# A nanobody against a Bacillales helix-turn-helix domain protein: mutations round by round

The target is the helix-turn-helix domain protein from Bacillales, possibly one domain of a longer chain.

Target: MVFSEVIKKALETNGITPSELARKTGYSAQYIGDVLKGHRRWNETTLTKACDVLGLEIVIVQKPNADKVS

Starting nanobody, numbered straight along the chain: QVQLQESGGGLVQAGGSLRLSCVASGRSISNNLVVWFRQAPGKERKFVAAIFDNIELYAESVKGRFTISRDNAKNTVHLQMNSLKPEDTAVYYCHSYDARTGASYWGKGTQVTVSS

Every structure here is a model, and every change in binding is a computed prediction, not a measurement.

## CDR3 and the CDR2 strand

Round 1 makes the mutation Y97Q in CDR3. In the starting design, which is the first running best, Y97 lies against the target's helix residue E5. Binder with Y97Q — predicted to be a weaker hit than the running best. The model gives no trustworthy placement for Q97, so its contacts can't be read. A likely reason is the loss of the broad aromatic surface that covered E5. The starting design carries forward.

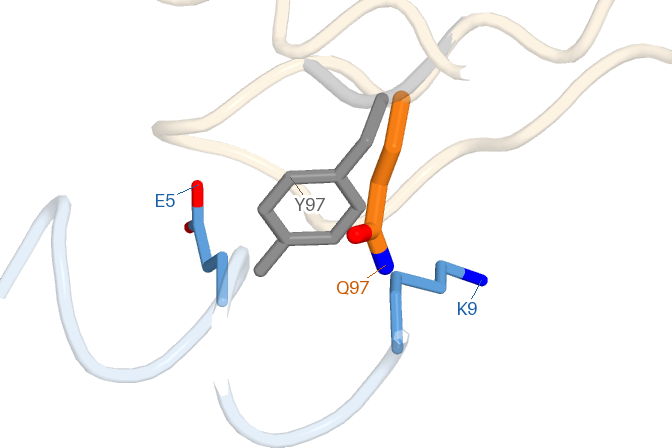
Close-up of Y97Q, with the old side chain in gray, the new one in orange and target residues E5 and K9 in blue. Dashes in these pictures mark polar contacts in a single prediction; some don't hold up in repeat predictions, and the text doesn't count them.

Round 2 turns to CDR2 with E56R. E56 pairs backbone to backbone with the target's strand residue V59, and its side chain makes no listed contact. What the E56R variant is predicted to do to binding, relative to the running best, is essentially nothing. R56 keeps the backbone pairing and rests against the target's V61. The unchanged pairing probably matters more here than the side chain's charge. The running best stays as it was.

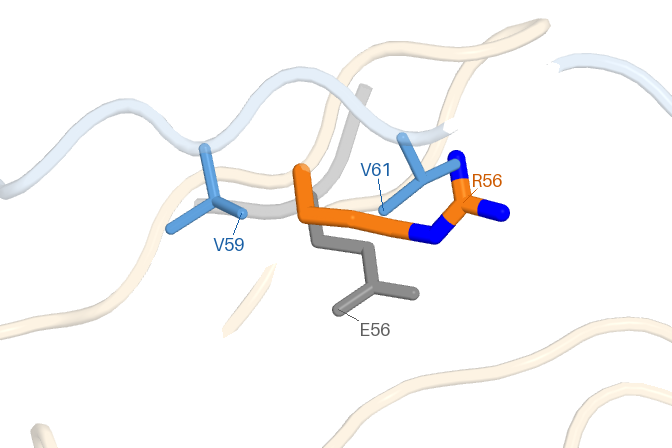
Close-up of E56R, with target residues V59 and V61.

Round 3 combines L57F in CDR2 with A99I in CDR3. L57 sits against the target's V6 and I58, while A99 only grazes V2. Predicted affinity for the L57F/A99I variant goes up, by a large margin. F57 keeps V6 and I58 and adds F3, and I99 now meets E5. Elsewhere, the binder's L33 trades V2 for K9, V35 reaches K9, and the backbone of F47 hydrogen-bonds to T13. The larger hydrophobic side chains probably cover more of the target, though the pair can't be split. L57F/A99I becomes the running best.

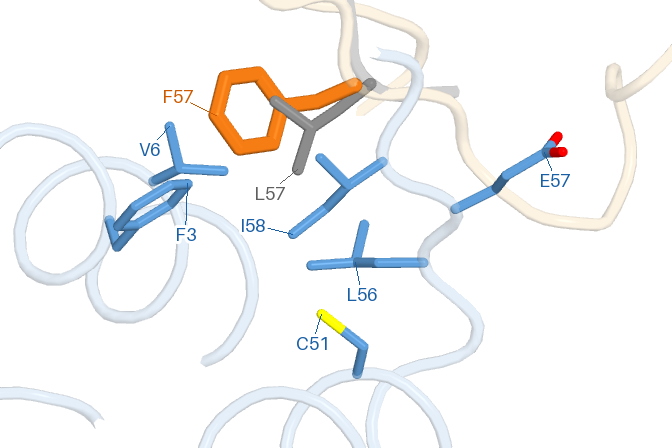
Close-up of L57F, with target residues F3, V6, C51, L56, E57 and I58.

Round 4 makes Y58S, next door in CDR2. Y58 pairs through its backbone with the target's E57 and lays its ring against V59. Binder with Y58S — a weaker predicted hit than the running best. S58 keeps the backbone pairing but loses V59, and the binder's I99 also lets go of E5. Serine is probably too small to cover V59. The mutation is dropped.

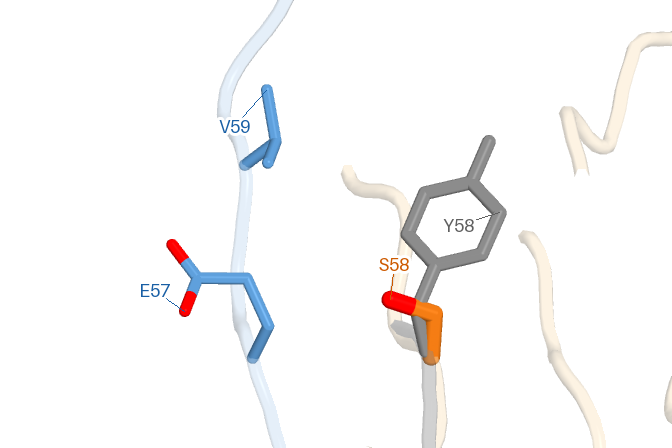
Close-up of Y58S, with target residues E57 and V59.

Round 5 makes A59P, at the end of the same stretch, where A59 lightly brushes the target's G55 and L56. What the A59P variant does to binding, relative to the running best, is reduce it, according to the prediction. P59 brushes the same residues, so its own contacts don't explain the drop. The changes lie further off: F37 loses T13, Y97 loses K9 and I99 loses E5, while K46 gains T13. Proline's rigidity may have nudged the binder's fit. The running best is unchanged.

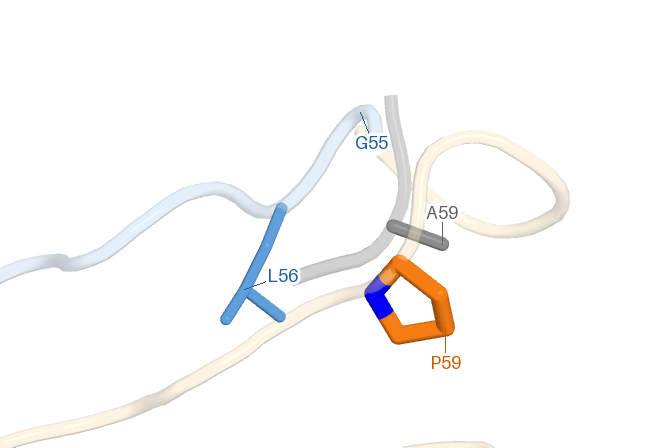
Close-up of A59P, with target residues G55 and L56.

## CDR1 and the middle of CDR2

Round 6 moves to CDR1 with L33A. L33 lies against V6 and K9 on the target's helical face. Predicted affinity for the L33A variant goes down, and steeply. The model can't place A33 with confidence, so there are no new contacts to compare. Alanine probably leaves a gap where leucine filled space beside V6. L33 stays.

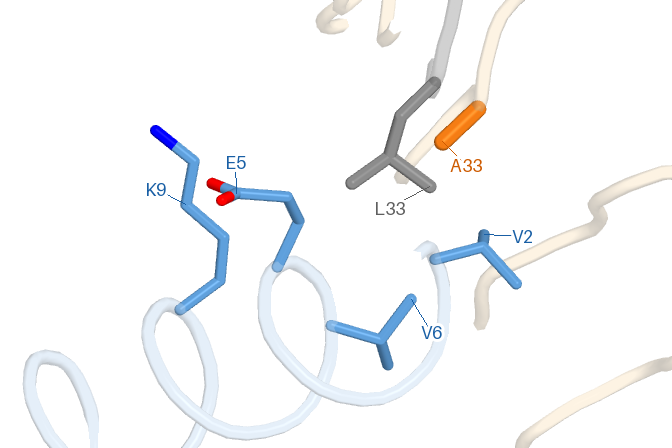
Close-up of L33A, with target residues V2, E5, V6 and K9.

Round 7 pairs N54S with E56D in CDR2. N54 pairs with the target's V61 backbone to backbone, adds a side-chain hydrogen bond to V61's backbone, and touches K63. E56 pairs with V59 through its backbone and rests on V61. Binder with N54S/E56D — a much weaker hit than the running best, by prediction. S54 loses the side-chain hydrogen bond but keeps the rest, and D56 keeps all of E56's contacts. Elsewhere L33 swaps K9 for V2, F47 gains T13 and I99 loses E5. The missing hydrogen bond is a plausible cause, but the mutations weren't separated. Neither is kept.

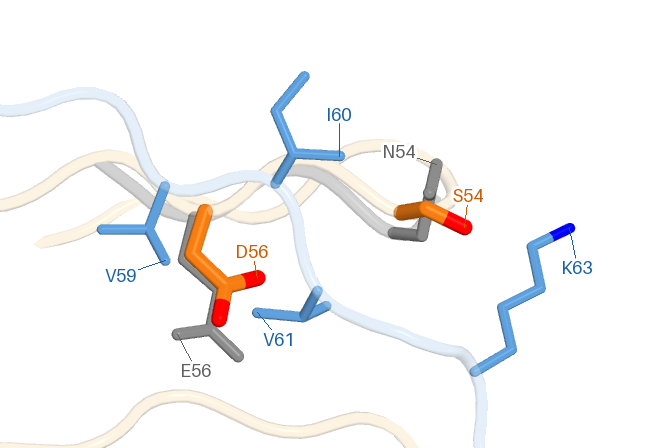
Close-up of N54S/E56D, with target residues V59, I60, V61 and K63.

Round 8 pairs I55V with Y58R. I55 sits against the target's F3, while Y58 has its backbone pairing with E57 and its ring on V59. What the I55V/Y58R variant is predicted to do to binding, relative to the running best, is reduce it. V55 only skims F3, I58, V59 and I60. R58 keeps the backbone pairing and gains a salt bridge with E57, but loses V59. The new charge pair probably doesn't repay the lost hydrophobic cover, whichever mutation costs more. The running best holds.

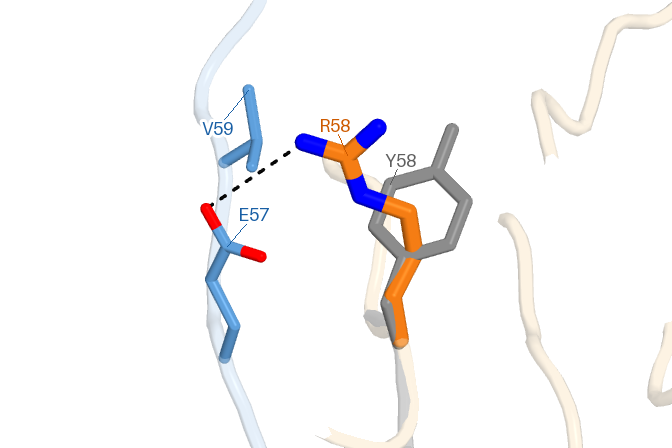
Close-up of Y58R, with target residues E57 and V59.

Round 9 pairs F57H with I99L. F57 covers the target's F3, V6 and I58, and I99 touches E5. Predicted affinity for the F57H/I99L variant goes down, again by a large margin. Neither new residue has a reliable modelled position. Histidine is smaller and more polar than phenylalanine, which probably suits this greasy patch poorly, but the share owed to I99L is unknown. Both mutations are dropped.

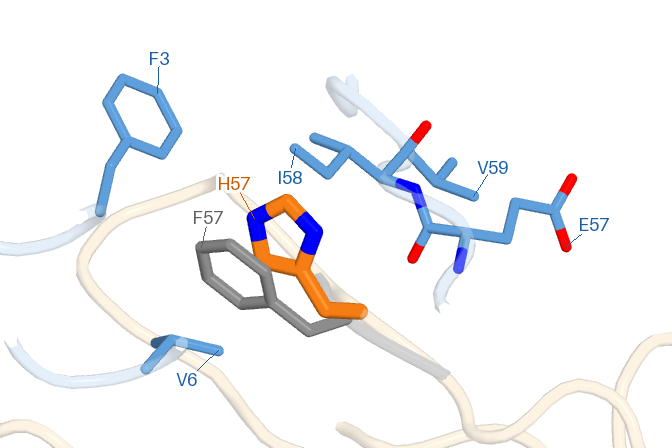
Close-up of F57H, the variant laid onto the earlier design's pose, with target residues F3, V6, E57, I58 and V59.

## CDR3 beside the CDR2 strand

Round 10 makes Y97Q on the running best, which carries F57 and I99. Here Y97 hydrogen-bonds to the target's E5 and lies against E5 and K9. Binder with Y97Q — predicted to be a stronger hit than the running best. Q97 hydrogen-bonds to both E5 and K9. F47 also gains T13, while L33 loses K9. A polar amide probably suits this charged pair, and the opposite result in round 1 suggests that the benefit depends on the surrounding design. Y97Q joins the running best.

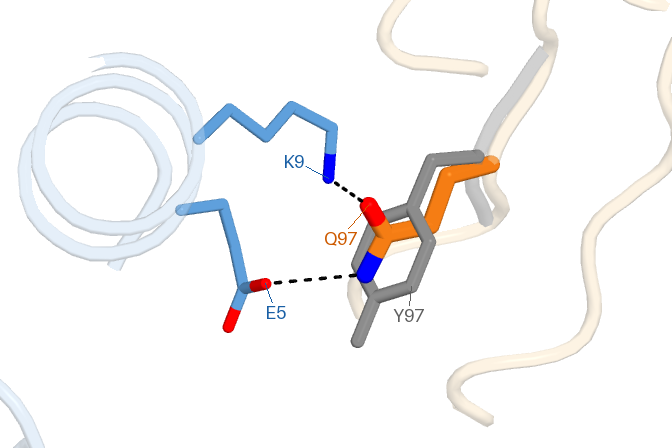
Close-up of Y97Q, with target residues E5 and K9.

Round 11 makes Y58F. Y58 still pairs with E57 through its backbone and covers V59 with its ring. What the Y58F variant does to binding, relative to the running best, is essentially nothing in the prediction. F58 makes the same contacts. The aromatic ring probably matters here, and the hydroxyl little. Y58 is retained.

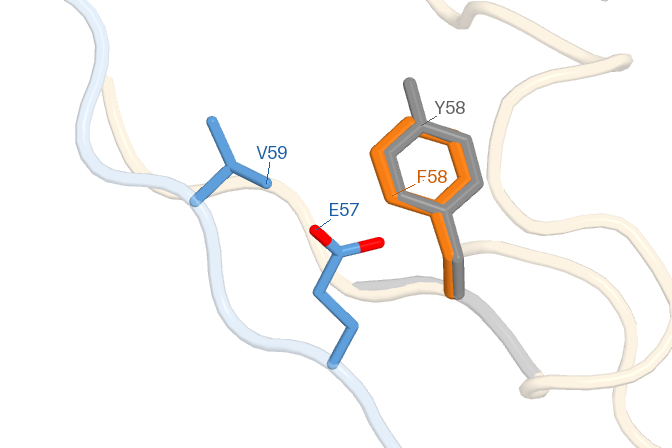
Close-up of Y58F, with target residues E57 and V59.

Round 12 pairs I55L in CDR2 with H95D in CDR3. I55 rests on the target's F3, and H95 just grazes K9. Predicted affinity for the I55L/H95D variant goes down sharply. Yet L55 holds F3 and adds I60, and D95 forms a salt bridge with K9, so the local contacts don't explain the result. Elsewhere, L33 gains E5, R45 gains T13 and F47 gains A10, while F37 loses K9, F47 loses its backbone hydrogen bond to T13, and I99 loses V2. Those losses may contribute. The running best is unchanged.

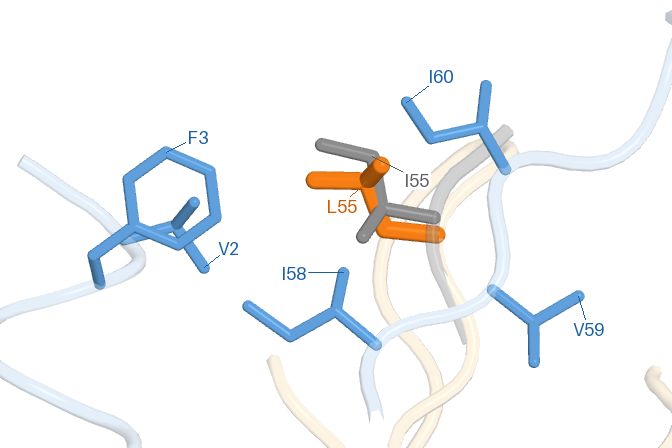
Close-up of I55L, with target residues V2, F3, I58, V59 and I60.

Round 13 pairs D53P with H95V. D53 forms a salt bridge with the target's K63, and H95 again only grazes K9. Binder with D53P/H95V — a far weaker predicted hit than the running best. Neither P53 nor V95 keeps a steady contact with the target. Both are nonpolar, so they probably have little to offer the lysines nearby, though the blame can't be divided. D53 and H95 remain.

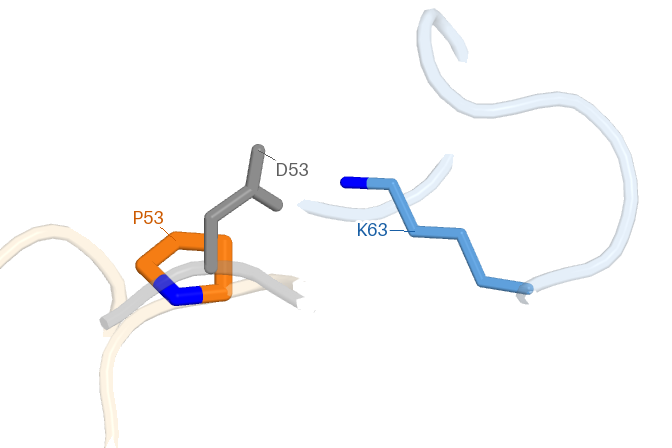
Close-up of D53P, with target residue K63.

Round 14 pairs E56R with Y58H. E56 pairs with V59 through its backbone and rests on V61; Y58 pairs with E57 and covers V59. What the E56R/Y58H variant is predicted to do to binding, relative to the running best, is essentially nothing. R56 keeps its pairing and lies against V59 and V61. H58 keeps its own pairing and adds a hydrogen bond to E57, but gives up V59. R56's new hold on V59 may offset that loss. Neither mutation is carried forward.

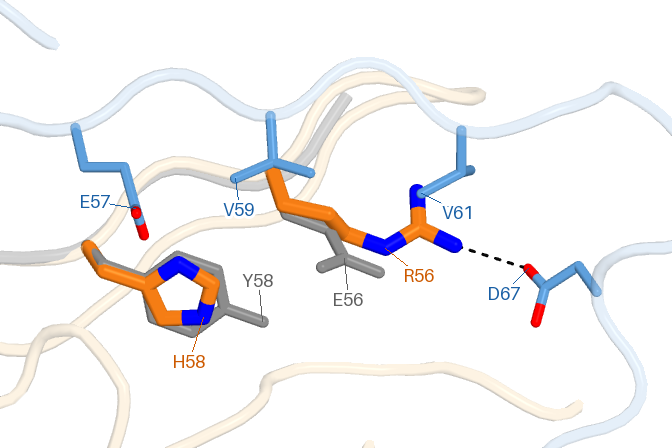
Close-up of E56R/Y58H, with target residues E57, V59, V61 and D67.

## Where CDR2 meets F3 and the target strand

Round 15 makes I55P, at the residue resting on the target's F3. Predicted affinity for the I55P variant goes down by a wide margin. P55 still meets F3, but the whole modelled pose shifts: F47 loses its backbone hydrogen bond to T13 and its side-chain contact there, and D53 loses its salt bridge with K63. Proline's restricted backbone is the likely cause. I55 stays.

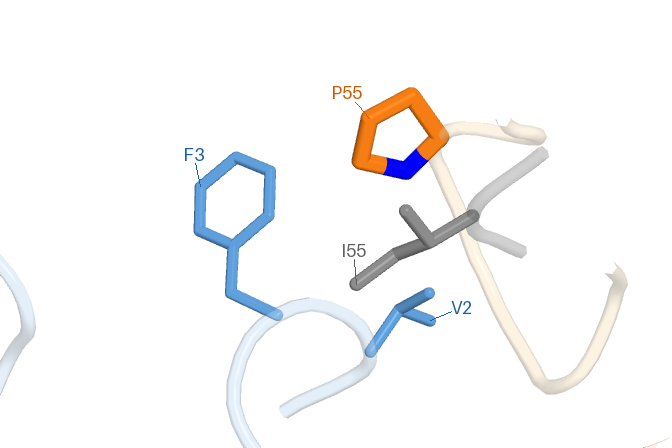
Close-up of I55P, the old binder laid onto the new pose, with target residues V2 and F3.

Round 16 pairs E56L in CDR2 with H95Q in CDR3. E56 has its backbone pairing with V59 and its side chain on V61; H95 grazes K9. Binder with E56L/H95Q — a stronger hit than the running best, according to the prediction. L56 keeps the pairing and covers both V59 and V61, while Q95 hydrogen-bonds to K9. Hydrophobic leucine suits the valines and polar glutamine suits the lysine, so either or both may help. The pair enters the running best.

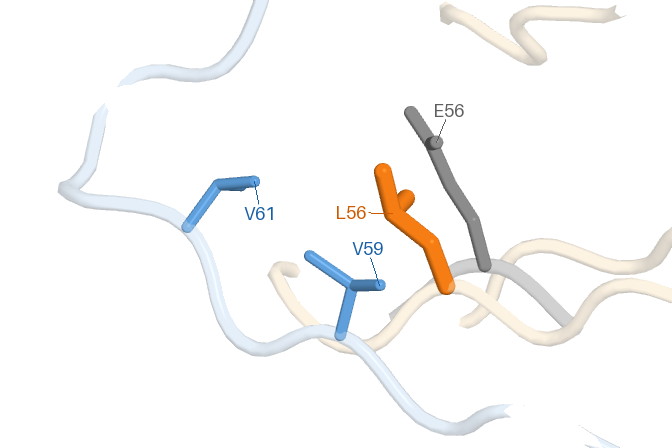
Close-up of E56L, with target residues V59 and V61.

## CDR1 and the flanks of CDR2

Round 17 makes V35I in CDR1, where V35 lies against the target's K9. What the V35I variant does to binding, relative to the running best, is reduce it, by prediction. I35 touches K9 just as valine did, so the contacts give no explanation. Isoleucine's extra bulk may be hard to accommodate. V35 is kept.

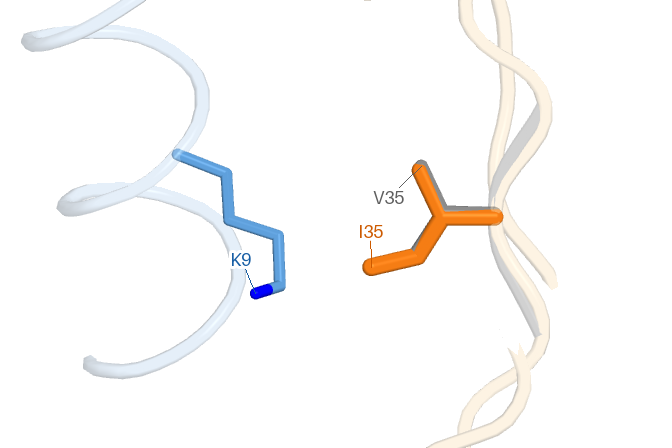
Close-up of V35I, with target residue K9.

Round 18 pairs I51L with D53E in CDR2. I51 has no steady contact with the target, and D53 holds its salt bridge with K63. Predicted affinity for the I51L/D53E variant stays about the same. L51 reaches the target's V69, while E53 loses the salt bridge and only skims V69. The new hydrophobic contact may make up for the lost charge pair. The running best is left alone.

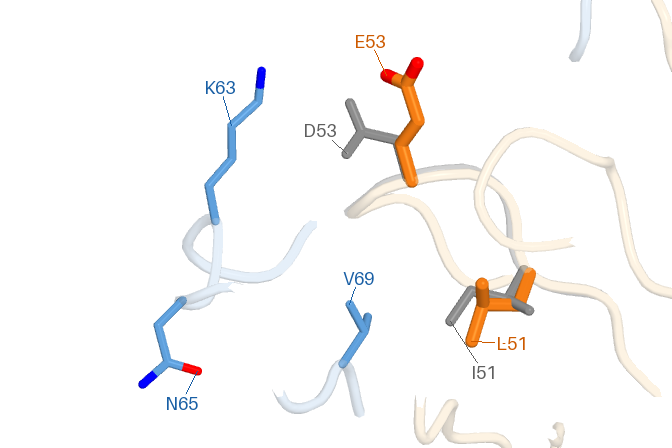
Close-up of D53E/I51L, with target residues K63, N65 and V69.

Round 19 pairs F57L with Y58K. F57 now covers the target's V2, F3, V6 and I58, and Y58 pairs with E57 and lies on V59. Binder with F57L/Y58K — predicted to be a much weaker hit than the running best. L57 keeps V6 and I58 but loses V2 and F3; K58 keeps only its backbone pairing. The loss of both aromatic rings probably leaves hydrophobic surface uncovered, though the mutations can't be judged apart. Neither is kept.

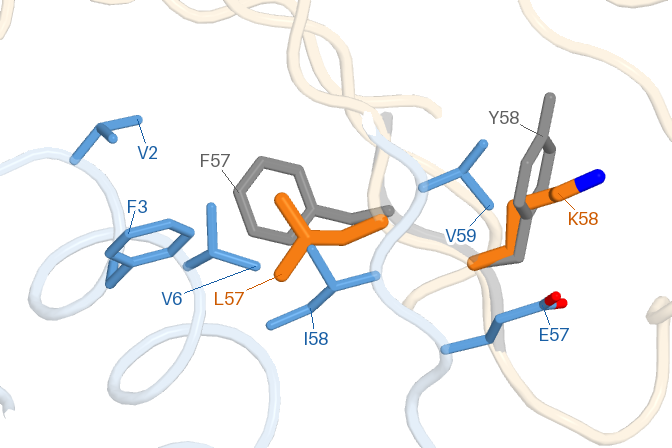
Close-up of F57L/Y58K, with target residues V2, F3, V6, E57, I58 and V59.

The overall best is therefore the design from round 16, carrying E56L, L57F, H95Q, Y97Q and A99I. It is predicted to bind far better than the starting nanobody.

Final nanobody: QVQLQESGGGLVQAGGSLRLSCVASGRSISNNLVVWFRQAPGKERKFVAAIFDNILFYAESVKGRFTISRDNAKNTVHLQMNSLKPEDTAVYYCQSQDIRTGASYWGKGTQVTVSS

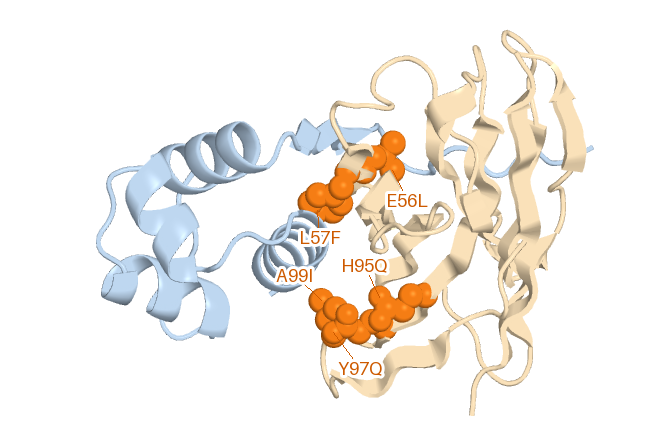
The whole final complex, with the target in pale blue, the binder in pale orange and the side chains that differ from the start as orange spheres.

## What this target wants from a binder

The predictions favor a hydrophobic centre. Position 57 faces the target's V2, F3, V6 and I58 and does best with phenylalanine; leucine and histidine fare worse, though always alongside another mutation. L33 supports the same patch, and cutting it to alanine is costly by itself. I55 covers F3. Proline there is clearly unfavorable, while the valine and leucine results are clouded by partner mutations.

Along the target strand, the predictions favor keeping CDR2's backbone pairing and choosing side chains to suit. Position 58 wants an aromatic ring over V59: phenylalanine matches tyrosine, serine is worse, and arginine and lysine appear only in weaker pairs. Histidine is tolerated alongside E56R. Position 56 is more forgiving, since arginine is neutral and leucine belongs to an improving pair. N54 is best left alone, with some doubt, because N54S was tested only with E56D. Proline is also best avoided at 59, and at 53 it appears only in a poor pair. An acid at 53 can pair with K63, but that salt bridge may be replaceable.

Around E5 and K9, the predictions favor polar, uncharged side chains in CDR3. Glutamine at 97 helps only once F57 and I99 are present, and glutamine at 95 arrives together with E56L. A charge match alone is no guarantee: D95 gains a salt bridge with K9 in a pair that does much worse. V35 is best kept, since even slightly more bulk is unfavorable there.